User: An isoleucine on a helix of the eukaryotic 13 kDa ribonucleoprotein-associated protein lies where a nanobody's CDR1 and CDR3 loops meet. What does the surface around it want from a binder?

Target: MSAPNPKAFPLADANLTNQILDLVQQAGQYKQLKKGANEATKTLNRGIAEFIVLTADTEPIEILLHLPLLCEDKNVPYVFVPSKTALGRACDVTRPVIACSVTTNEARELQSQIETIKRKIETLLI

Starting nanobody: QVQLQESGGGLVQAGGSLRLSCAASGYTFGIHIMGWYRQAPGKEREFVAAITEDGRTEYADSVKGRFTISRDNAKNTVYLQMNSLKPEDTAVYYCAAFDLSGLSAEEYWGQGTQVTVSS

This is the structural model for those sequences.
Amino acid sequence: MSAPNPKAFPLADANLTNQILDLVQQAGQYKQLKKGANEATKTLNRGIAEFIVLTADTEPIEILLHLPLLCEDKNVPYVFVPSKTALGRACDVTRPVIACSVTTNEARELQSQIETIKRKIETLLI
Amino acid sequence: QVQLQESGGGLVQAGGSLRLSCAASGYTFGIHIMGWYRQAPGKEREFVAAITEDGRTEYADSVKGRFTISRDNAKNTVYLQMNSLKPEDTAVYYCAAFDLSGLSAEEYWGQGTQVTVSS
């Protein structure tokens, strides 16, 4: 068992990770998902990000660490999940994904699930 | 297709200063982060400092307050000003660049430049 990277804060536990990855998969189906660190950054700057998912096993982890700071500046929740491979699968791609953004949608079909996850993430950030 | 060339390493006495440079060439439009890592003999490569395209910086605790990273985007060059050097700063310093435009990161590394701090 490897120790989690302390810079990957906050880290979702197994149960929350599963909920996040399921929501990410659904967000992809509704076109509410942007994949990759640069795309996530763009959603933050455009003000359309609901929350950001990062990966704790990205090496070097420091390439992700500007995103938590930007999220804090924009008042957007963010959370680390343990595995970039698992995030890639949730994003419906065969490659690892190091970060992604769940975005707003005027149809609001996922809004209840998104708000539930955002509240859980916010309790970890305090 | 991104090539990194470090310069500025050398031998310096404790308490002294060095300035490292790293010039990026090739297809650099996708480079979002540049930084410095170091590796001392018998140790794992460790993070030193990084800077984003828009100037956000991150430092290892061991160098904070002594090292300053800066970037000239027009020249695609990153600098590491190293002040108040200590013998434990002795290492090969590697420039790194990261293209974050895809799903994961593309990594580019320089060959490294030796910094030796004598007591």
């Amino acid at each position: 068992m490897s120790a989690p990277n302390p810079k990957a804060f906050p880290l979702a536990d197994a149960n929350l990770t599963n909920q996040i990855l399921d929501l990410v998969q659904q967000a992809g189906q509704y076109k509410q998902l942007k994949k990759g660190a640069n795309e996530a950054t763009k959603t933050l700057n455009r003000g359309i990000a609901e929350f950001i998912v990062l990966t704790a096993d990205t090496e070097p982890i420091e390439i992700l660490l500007h995103l938590p700071l930007l999220c804090e500046d924009k008042n957007v929740p963010y959370v680390f999940v343990p595995s970039k491979t698992a995030l890639g699968r949730a994003c419906d791609v065969t490659r690892p994904v190091i970060a992604c953004s769940v975005t707003t949608n005027e149809a609001r079909e996922l809004q209840s699930q998104i708000e539930t996850i955002k509240r859980k993430i916010e309790t970890l950030l305090i | 297709q991104v090539q990194l060339q470090e310069s500025g390493g050398g031998l310096v006495q404790a308490g002294g200063s060095l300035r490292l440079s790293c010039a990026a060439s090739g297809y650099t439009f996708g480079i979002h982060i540049m930084g410095w890592y170091r590796q001392a003999p018998g140790k794992e490569r460790e993070f030193v400092a990084a800077i984003t395209e828009d100037g956000r910086t991150e430092y290892a605790d061991s160098v904070k307050g002594r090292f300053t990273i800066s970037r000239d985007n027009a020249k695609n060059t990153v600098y590491l000003q190293m002040n108040s050097l200590k013998p434990e700063d002795t290492a090969v310093y590697y420039c790194a660049a990261f293209d974050l435009s895809g799903l994961s990161a593309e990594e580019y590394w320089g060959q490294g430049t030796q910094v030796t701090v004598s007591s």

Advisor: That is the target's Ile63, numbering each chain sequentially rather than by an antibody scheme. The surrounding site mixes nonpolar residues such as Pro60 and Leu65 with polar ones such as Asn38 and His66. The structures and binding effects here are all model predictions, so experiments might show something different.

User: The binder's Phe98 rests on the target's Pro60 and Ile63, while Ser104 grazes target Pro96 and Ile98. With phenylalanine 98 to tyrosine and serine 104 to valine, would the nanobody lose grip?

Advisor: Yes, its predicted grip loosens greatly, and no reliable pose emerges. An added hydroxyl may suit that nonpolar patch poorly, but either change could be responsible. The starting sequence remains the working design.

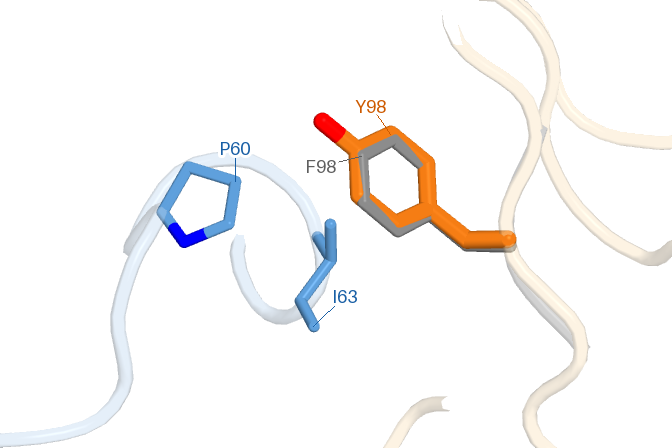
Phenylalanine 98 to tyrosine beside Pro60 and Ile63, with the old side chain gray, the new one orange and target residues blue. Each close-up shows one of several predicted models, with close polar atoms joined by dashes; some don't hold up in repeat predictions, and the text doesn't count them.

User: The binder's Ile33 touches target Ile63. Its Leu103 lies against target Lys35, Val93 and Val97, with a backbone hydrogen bond to Ile98. Would I regret ordering isoleucine 33 to tryptophan with leucine 103 to lysine?

Advisor: Probably; predicted binding gets far worse. The pose is uncertain, so crowding by tryptophan or repulsion between the new lysine and target Lys35 are only possibilities.

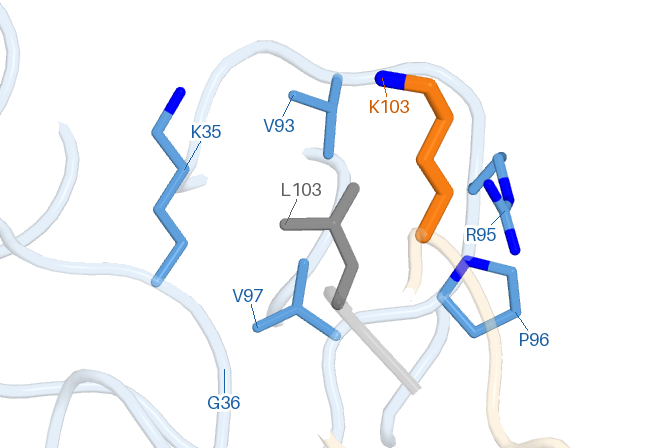
Leucine 103 to lysine, laid onto the earlier pose, near target Lys35, Val93 and Val97.

User: The binder's Gly30 has no stable contact, and Glu107 just brushes target Glu59 and Pro60. Is glycine 30 to serine with glutamate 107 to serine an upgrade or a downgrade?

Advisor: A predicted upgrade, and both changes enter the working design. Neither serine holds a contact with the target. Removing a negative charge near target Glu59 may ease repulsion, though this trial cannot separate the two changes.

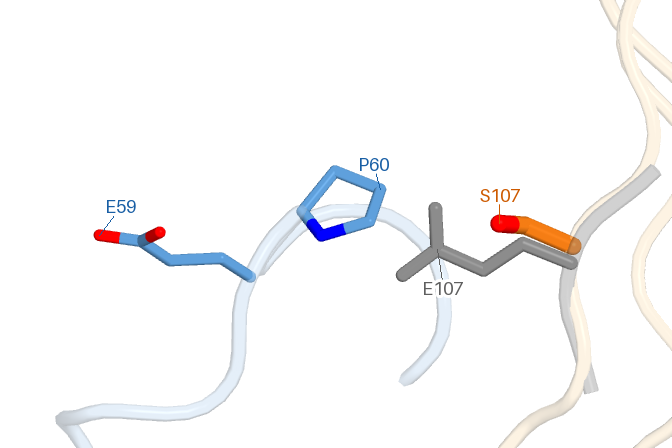
Glutamate 107 to serine near target Glu59 and Pro60.

User: In CDR2, Glu58 now only skims the target's Leu65 and Leu69. Would glutamate 58 to leucine loosen the grip?

Advisor: No, the modelled grip tightens, and the change is kept. Leu58 settles against target Leu65, probably because a hydrocarbon side chain suits that greasy surface better than a carboxylate, which prefers water.

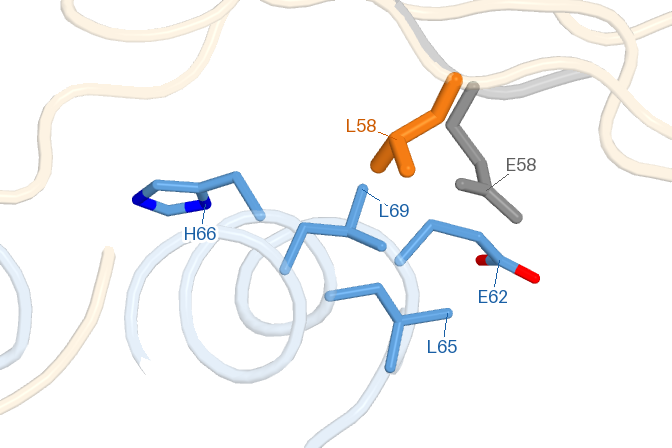
Glutamate 58 to leucine beside target Glu62, Leu65, His66 and Leu69.

User: The binder's Ile33 and Phe98 both meet target Ile63, and Phe98 also covers Pro60. Is isoleucine 33 to serine with phenylalanine 98 to valine an order I'd regret?

Advisor: Probably; computed binding falls sharply, with no dependable pose. Shrinking both side chains plausibly strips away the nonpolar cover around target Ile63.

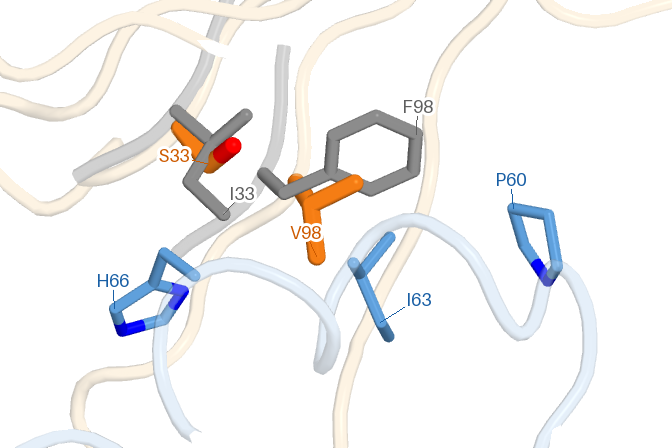
Phenylalanine 98 to valine and isoleucine 33 to serine around target Pro60, Ile63 and His66.

User: The binder's Leu103 now reaches target Arg95 as well as its earlier partners, and Ala105 lightly touches target Ile63 and Ile98. Upgrade or downgrade for leucine 103 to methionine with alanine 105 to isoleucine?

Advisor: A large predicted downgrade. Met103 keeps the backbone bond and its neighbors except Arg95, while Ile105 presses on target Thr58, Ile63 and Ile98. The binder's Ile33 gains target His66, but its Leu100 loses Ile63. Extra bulk may be displacing existing CDR3 packing.

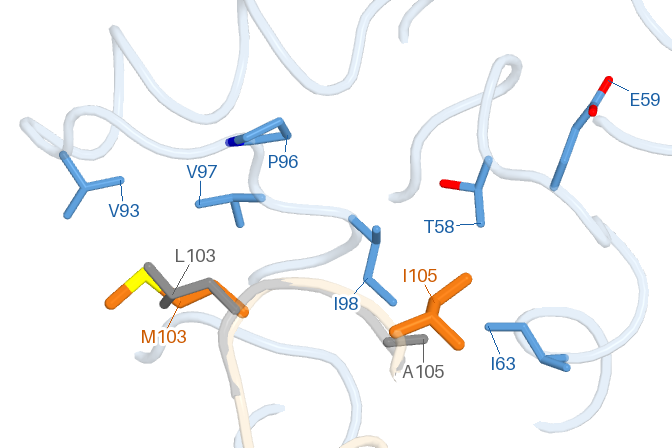
Leucine 103 to methionine and alanine 105 to isoleucine among target Thr58, Ile63, Val93, Val97 and Ile98.

User: The binder's Arg56 leans on target Leu70 and forms a salt bridge with Asp73; Ser104 skims target Pro96 and Ile98. Would arginine 56 to lysine with serine 104 to arginine cost grip?

Advisor: Yes, the predicted grip is much looser. Lys56 preserves arginine's contacts, Arg104 finds no lasting partner, and the binder's Ile33 gains target His66. These contacts do not explain the loss.

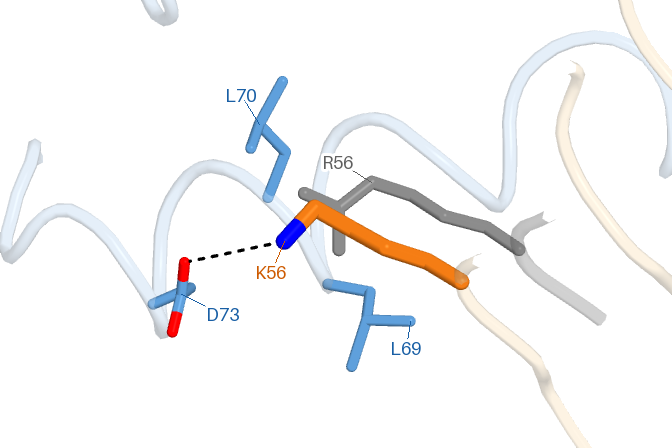
Arginine 56 to lysine beside target Leu69, Leu70 and Asp73.

User: Phe29 in CDR1 makes no lasting contact with the target. Would I regret ordering phenylalanine 29 to aspartate?

Advisor: Not really; expected binding is about the same. Asp29 does not engage the target either, which probably explains the tolerance. The working design keeps Phe29.

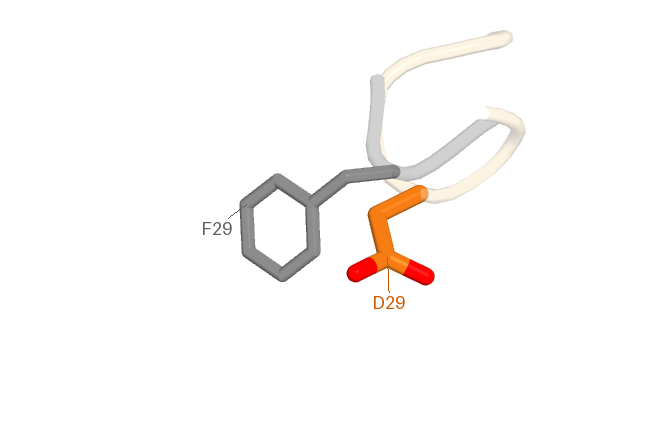
Phenylalanine 29 to aspartate, with no target residue close enough to draw.

User: Back at the binder's Ile33, which sits against target Ile63, is isoleucine 33 to threonine an upgrade or a downgrade?

Advisor: A steep downgrade in the prediction. Thr33 loses hold of the target, the binder's His32 comes away from target Asn38, and framework Tyr37 loses its hydrogen bond to target Glu62. Since this change comes alone, it suggests that isoleucine's nonpolar bulk helps seat the wider interface.

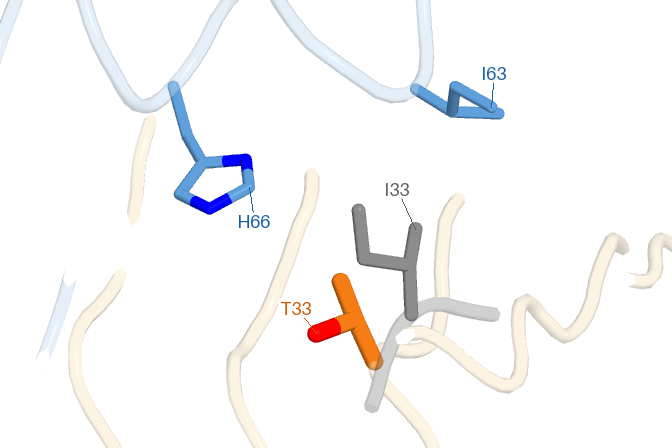
Isoleucine 33 to threonine near target Ile63 and His66.

User: The binder's Thr52 touches target His66, and Phe98 covers target Pro60 and Ile63. Would a variant with threonine 52 to leucine and phenylalanine 98 to tryptophan lose grip?

Advisor: Yes, the computed grip weakens greatly. Both new residues keep the same partners, so the contacts offer no explanation. The larger side chains may simply fit less comfortably.

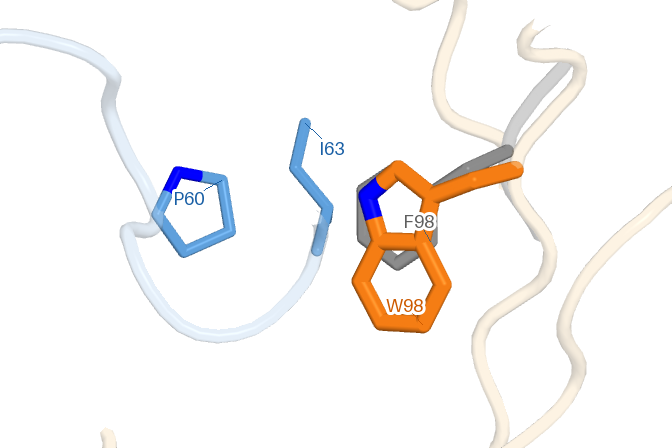
Phenylalanine 98 to tryptophan beside target Pro60 and Ile63.

User: What about threonine 52 to leucine, again at target His66, with leucine 103 to tryptophan, where leucine meets target Lys35, Val93, Arg95 and Val97? Would I regret that?

Advisor: Probably; modelled binding is far worse. Leu52 still meets His66, and Trp103 keeps the backbone bond and all but the Arg95 contact. The binder's Tyr37 loses its bond to target Glu62. Leu52 features in both this trial and the previous one, making it suspect without isolating it.

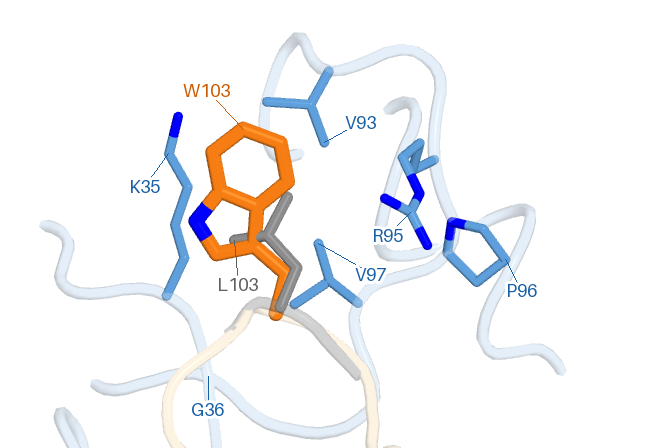
Leucine 103 to tryptophan among target Lys35, Val93, Arg95 and Val97.

User: The binder's Leu100 rests against target Ala37 and Ile63, and its Gly102 brushes target Gly36 and Ala37. Is leucine 100 to asparagine with glycine 102 to tryptophan an upgrade or a downgrade?

Advisor: A large predicted downgrade, with no trustworthy pose to inspect. Asparagine puts a polar amide where leucine meets two nonpolar residues, and tryptophan needs far more room than glycine. Either could unsettle the loop.

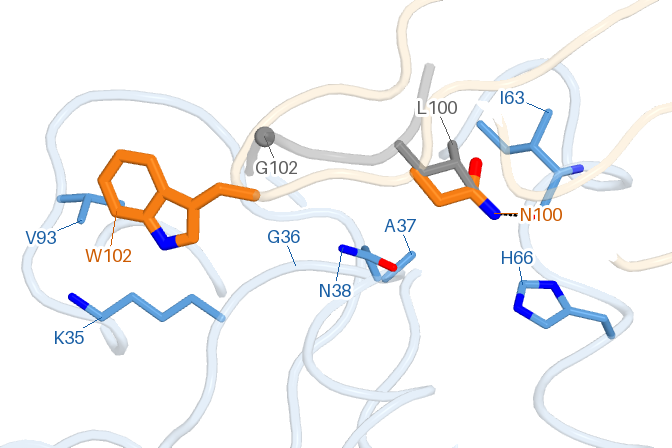
Leucine 100 to asparagine and glycine 102 to tryptophan near target Gly36, Ala37, Asn38 and Ile63.

User: The binder's His32 touches and hydrogen bonds to target Asn38, and its Leu103 occupies the patch by target Val93 and Val97. Would histidine 32 to threonine with leucine 103 to tyrosine loosen the grip?

Advisor: No, the predicted grip stays about the same, and the pair is not carried forward. Thr32 reproduces the Asn38 interactions, while Tyr103 keeps the backbone bond and most of leucine's contacts. Position 103 can apparently accommodate a ring.

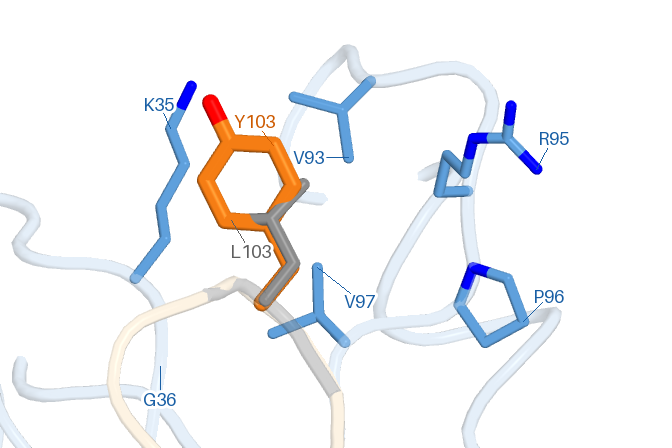
Leucine 103 to tyrosine among target Lys35, Val93, Arg95 and Val97.

User: The binder's Leu58 sits on target Leu65, and its Leu100 on target Ala37 and Ile63. Would I regret ordering leucine 58 to isoleucine with leucine 100 to tryptophan?

Advisor: Probably; computed binding gets much worse. Ile58 still meets Leu65, and Trp100 spreads across target Ala37, Asn38, Ile63, His66 and Leu67, but the binder's His32 loses its hydrogen bond to Asn38. The large ring may crowd that region, although the differently branched isoleucine could share the blame.

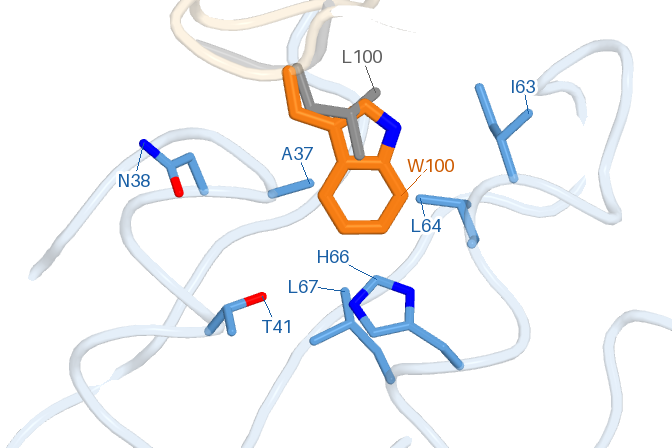
Leucine 100 to tryptophan among target Ala37, Asn38, Ile63, His66 and Leu67.

User: With the binder's His32 bonded to target Asn38 and its Leu100 against target Ala37 and Ile63, is histidine 32 to serine with leucine 100 to tyrosine an upgrade or a downgrade?

Advisor: A severe modelled downgrade. Ser32 hardly reaches Asn38. Tyr100 touches target Ala37, Asn38 and His66, with a backbone hydrogen bond to Asn38 and another hydrogen bond to His66, but it leaves Ile63. The new bonds seemingly fail to repay what the two positions give up.

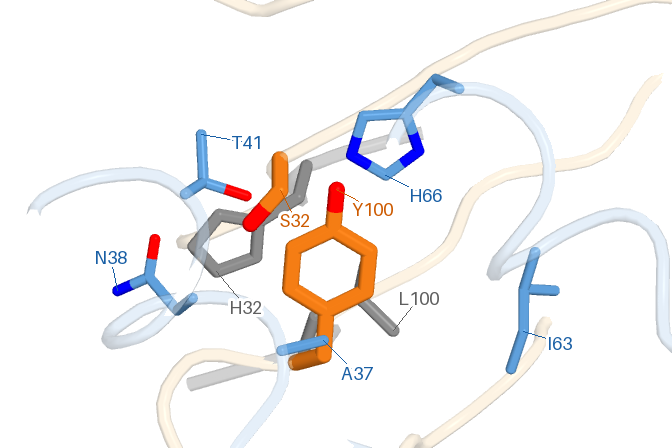
Leucine 100 to tyrosine and histidine 32 to serine near target Ala37, Asn38, Ile63 and His66.

User: The binder's Arg56 touches target Leu70 and bridges to Asp73. Its Leu103 meets target Lys35, Val93, Arg95 and Val97 and bonds to the backbone of Ile98. Would arginine 56 to isoleucine with leucine 103 to glycine cost grip?

Advisor: No, the predicted grip tightens, and both changes join the working design. Ile56 trades arginine's contacts for packing against target His66, while Gly103 retains only the backbone bond. Exposed salt bridges often contribute little because water competes for the charges, so nonpolar packing may be the better bargain. Glycine might also let CDR3 relax, and neither change can take sole credit.

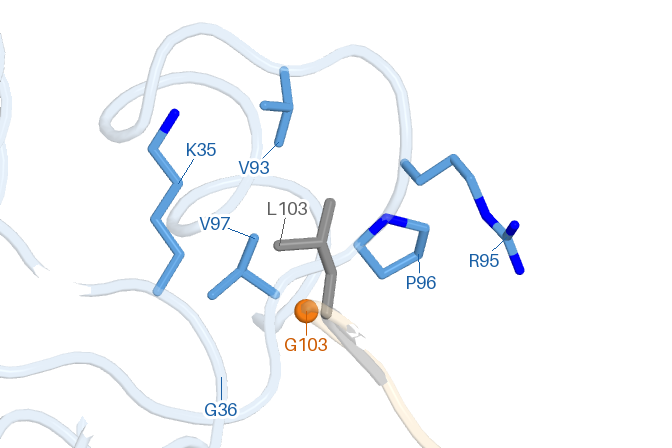
Leucine 103 to glycine beside target Lys35, Val93, Arg95 and Val97.

User: The binder's Leu58 lies against target Leu65, and its Gly102 skims target Lys35, Gly36 and Ala37. Is leucine 58 to tyrosine with glycine 102 to serine something I'd regret ordering?

Advisor: Probably; expected binding drops steeply. Tyr58 touches target Glu62, Leu65 and His66 and hydrogen bonds to the Glu62 backbone, while Ser102 grazes target Gly36 and Arg95. The added contacts do not account for the decline. One possibility is that the loop needs a backbone shape at 102 that glycine adopts more easily.

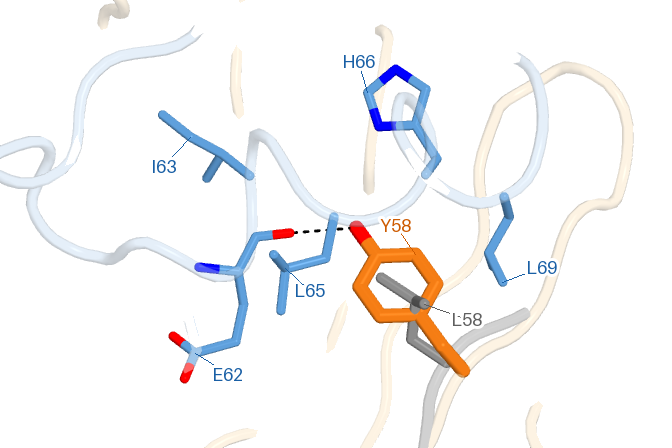
Leucine 58 to tyrosine beside target Glu62, Leu65 and His66.

User: Which design comes out best overall?

Advisor: The one carrying glycine 30 to serine, arginine 56 to isoleucine, glutamate 58 to leucine, leucine 103 to glycine and glutamate 107 to serine. Its predicted binding is far better than the starting nanobody's, and its interface is modelled with confidence.

Final nanobody: QVQLQESGGGLVQAGGSLRLSCAASGYTFSIHIMGWYRQAPGKEREFVAAITEDGITLYADSVKGRFTISRDNAKNTVYLQMNSLKPEDTAVYYCAAFDLSGGSAESYWGQGTQVTVSS

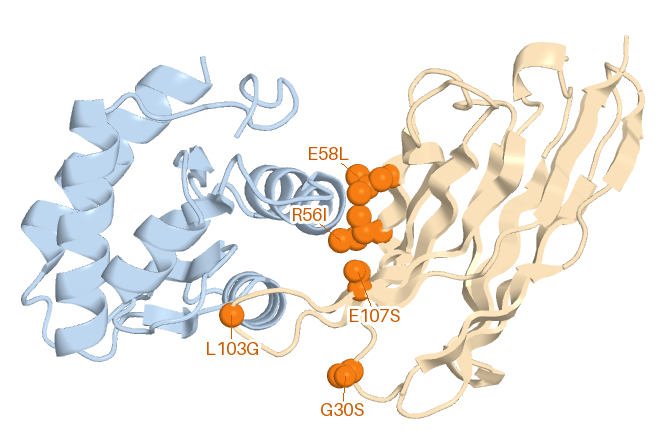
The whole final complex, with the target pale blue, the binder pale orange and the side chains that differ from the start as orange spheres.

User: So what does this target want from a binder?

Advisor: The predictions favor a snug nonpolar cover over target Ile63, supplied by the binder's Ile33, Phe98 and Leu100. The evidence is clearest for Ile33, since the other two change only in pairs. Nearby, they favor aliphatic side chains in CDR2, with Leu58 on target Leu65 and Ile56 joining Thr52 on target His66. Framework Tyr37 and Phe47 extend the interface over target Pro60 and Glu62.

The favored design also keeps hydrogen bonds from binder His32 to target Asn38, from binder Tyr37 to target Glu62, and from the backbone of binder position 103 to target Ile98. Threonine appears able to stand in at 32, and neither a side chain at 103 nor the salt bridge to target Asp73 seems essential.

The predictions argue against a smaller polar residue at binder position 33 and glutamate at 58, and possibly at 107. More tentatively, because the changes come in pairs, they discourage replacing Phe98 or Leu100 and adding bulk at 52, 102, 104 or 105. They favor preserving the fit around target Ile63 over gaining contacts with larger side chains.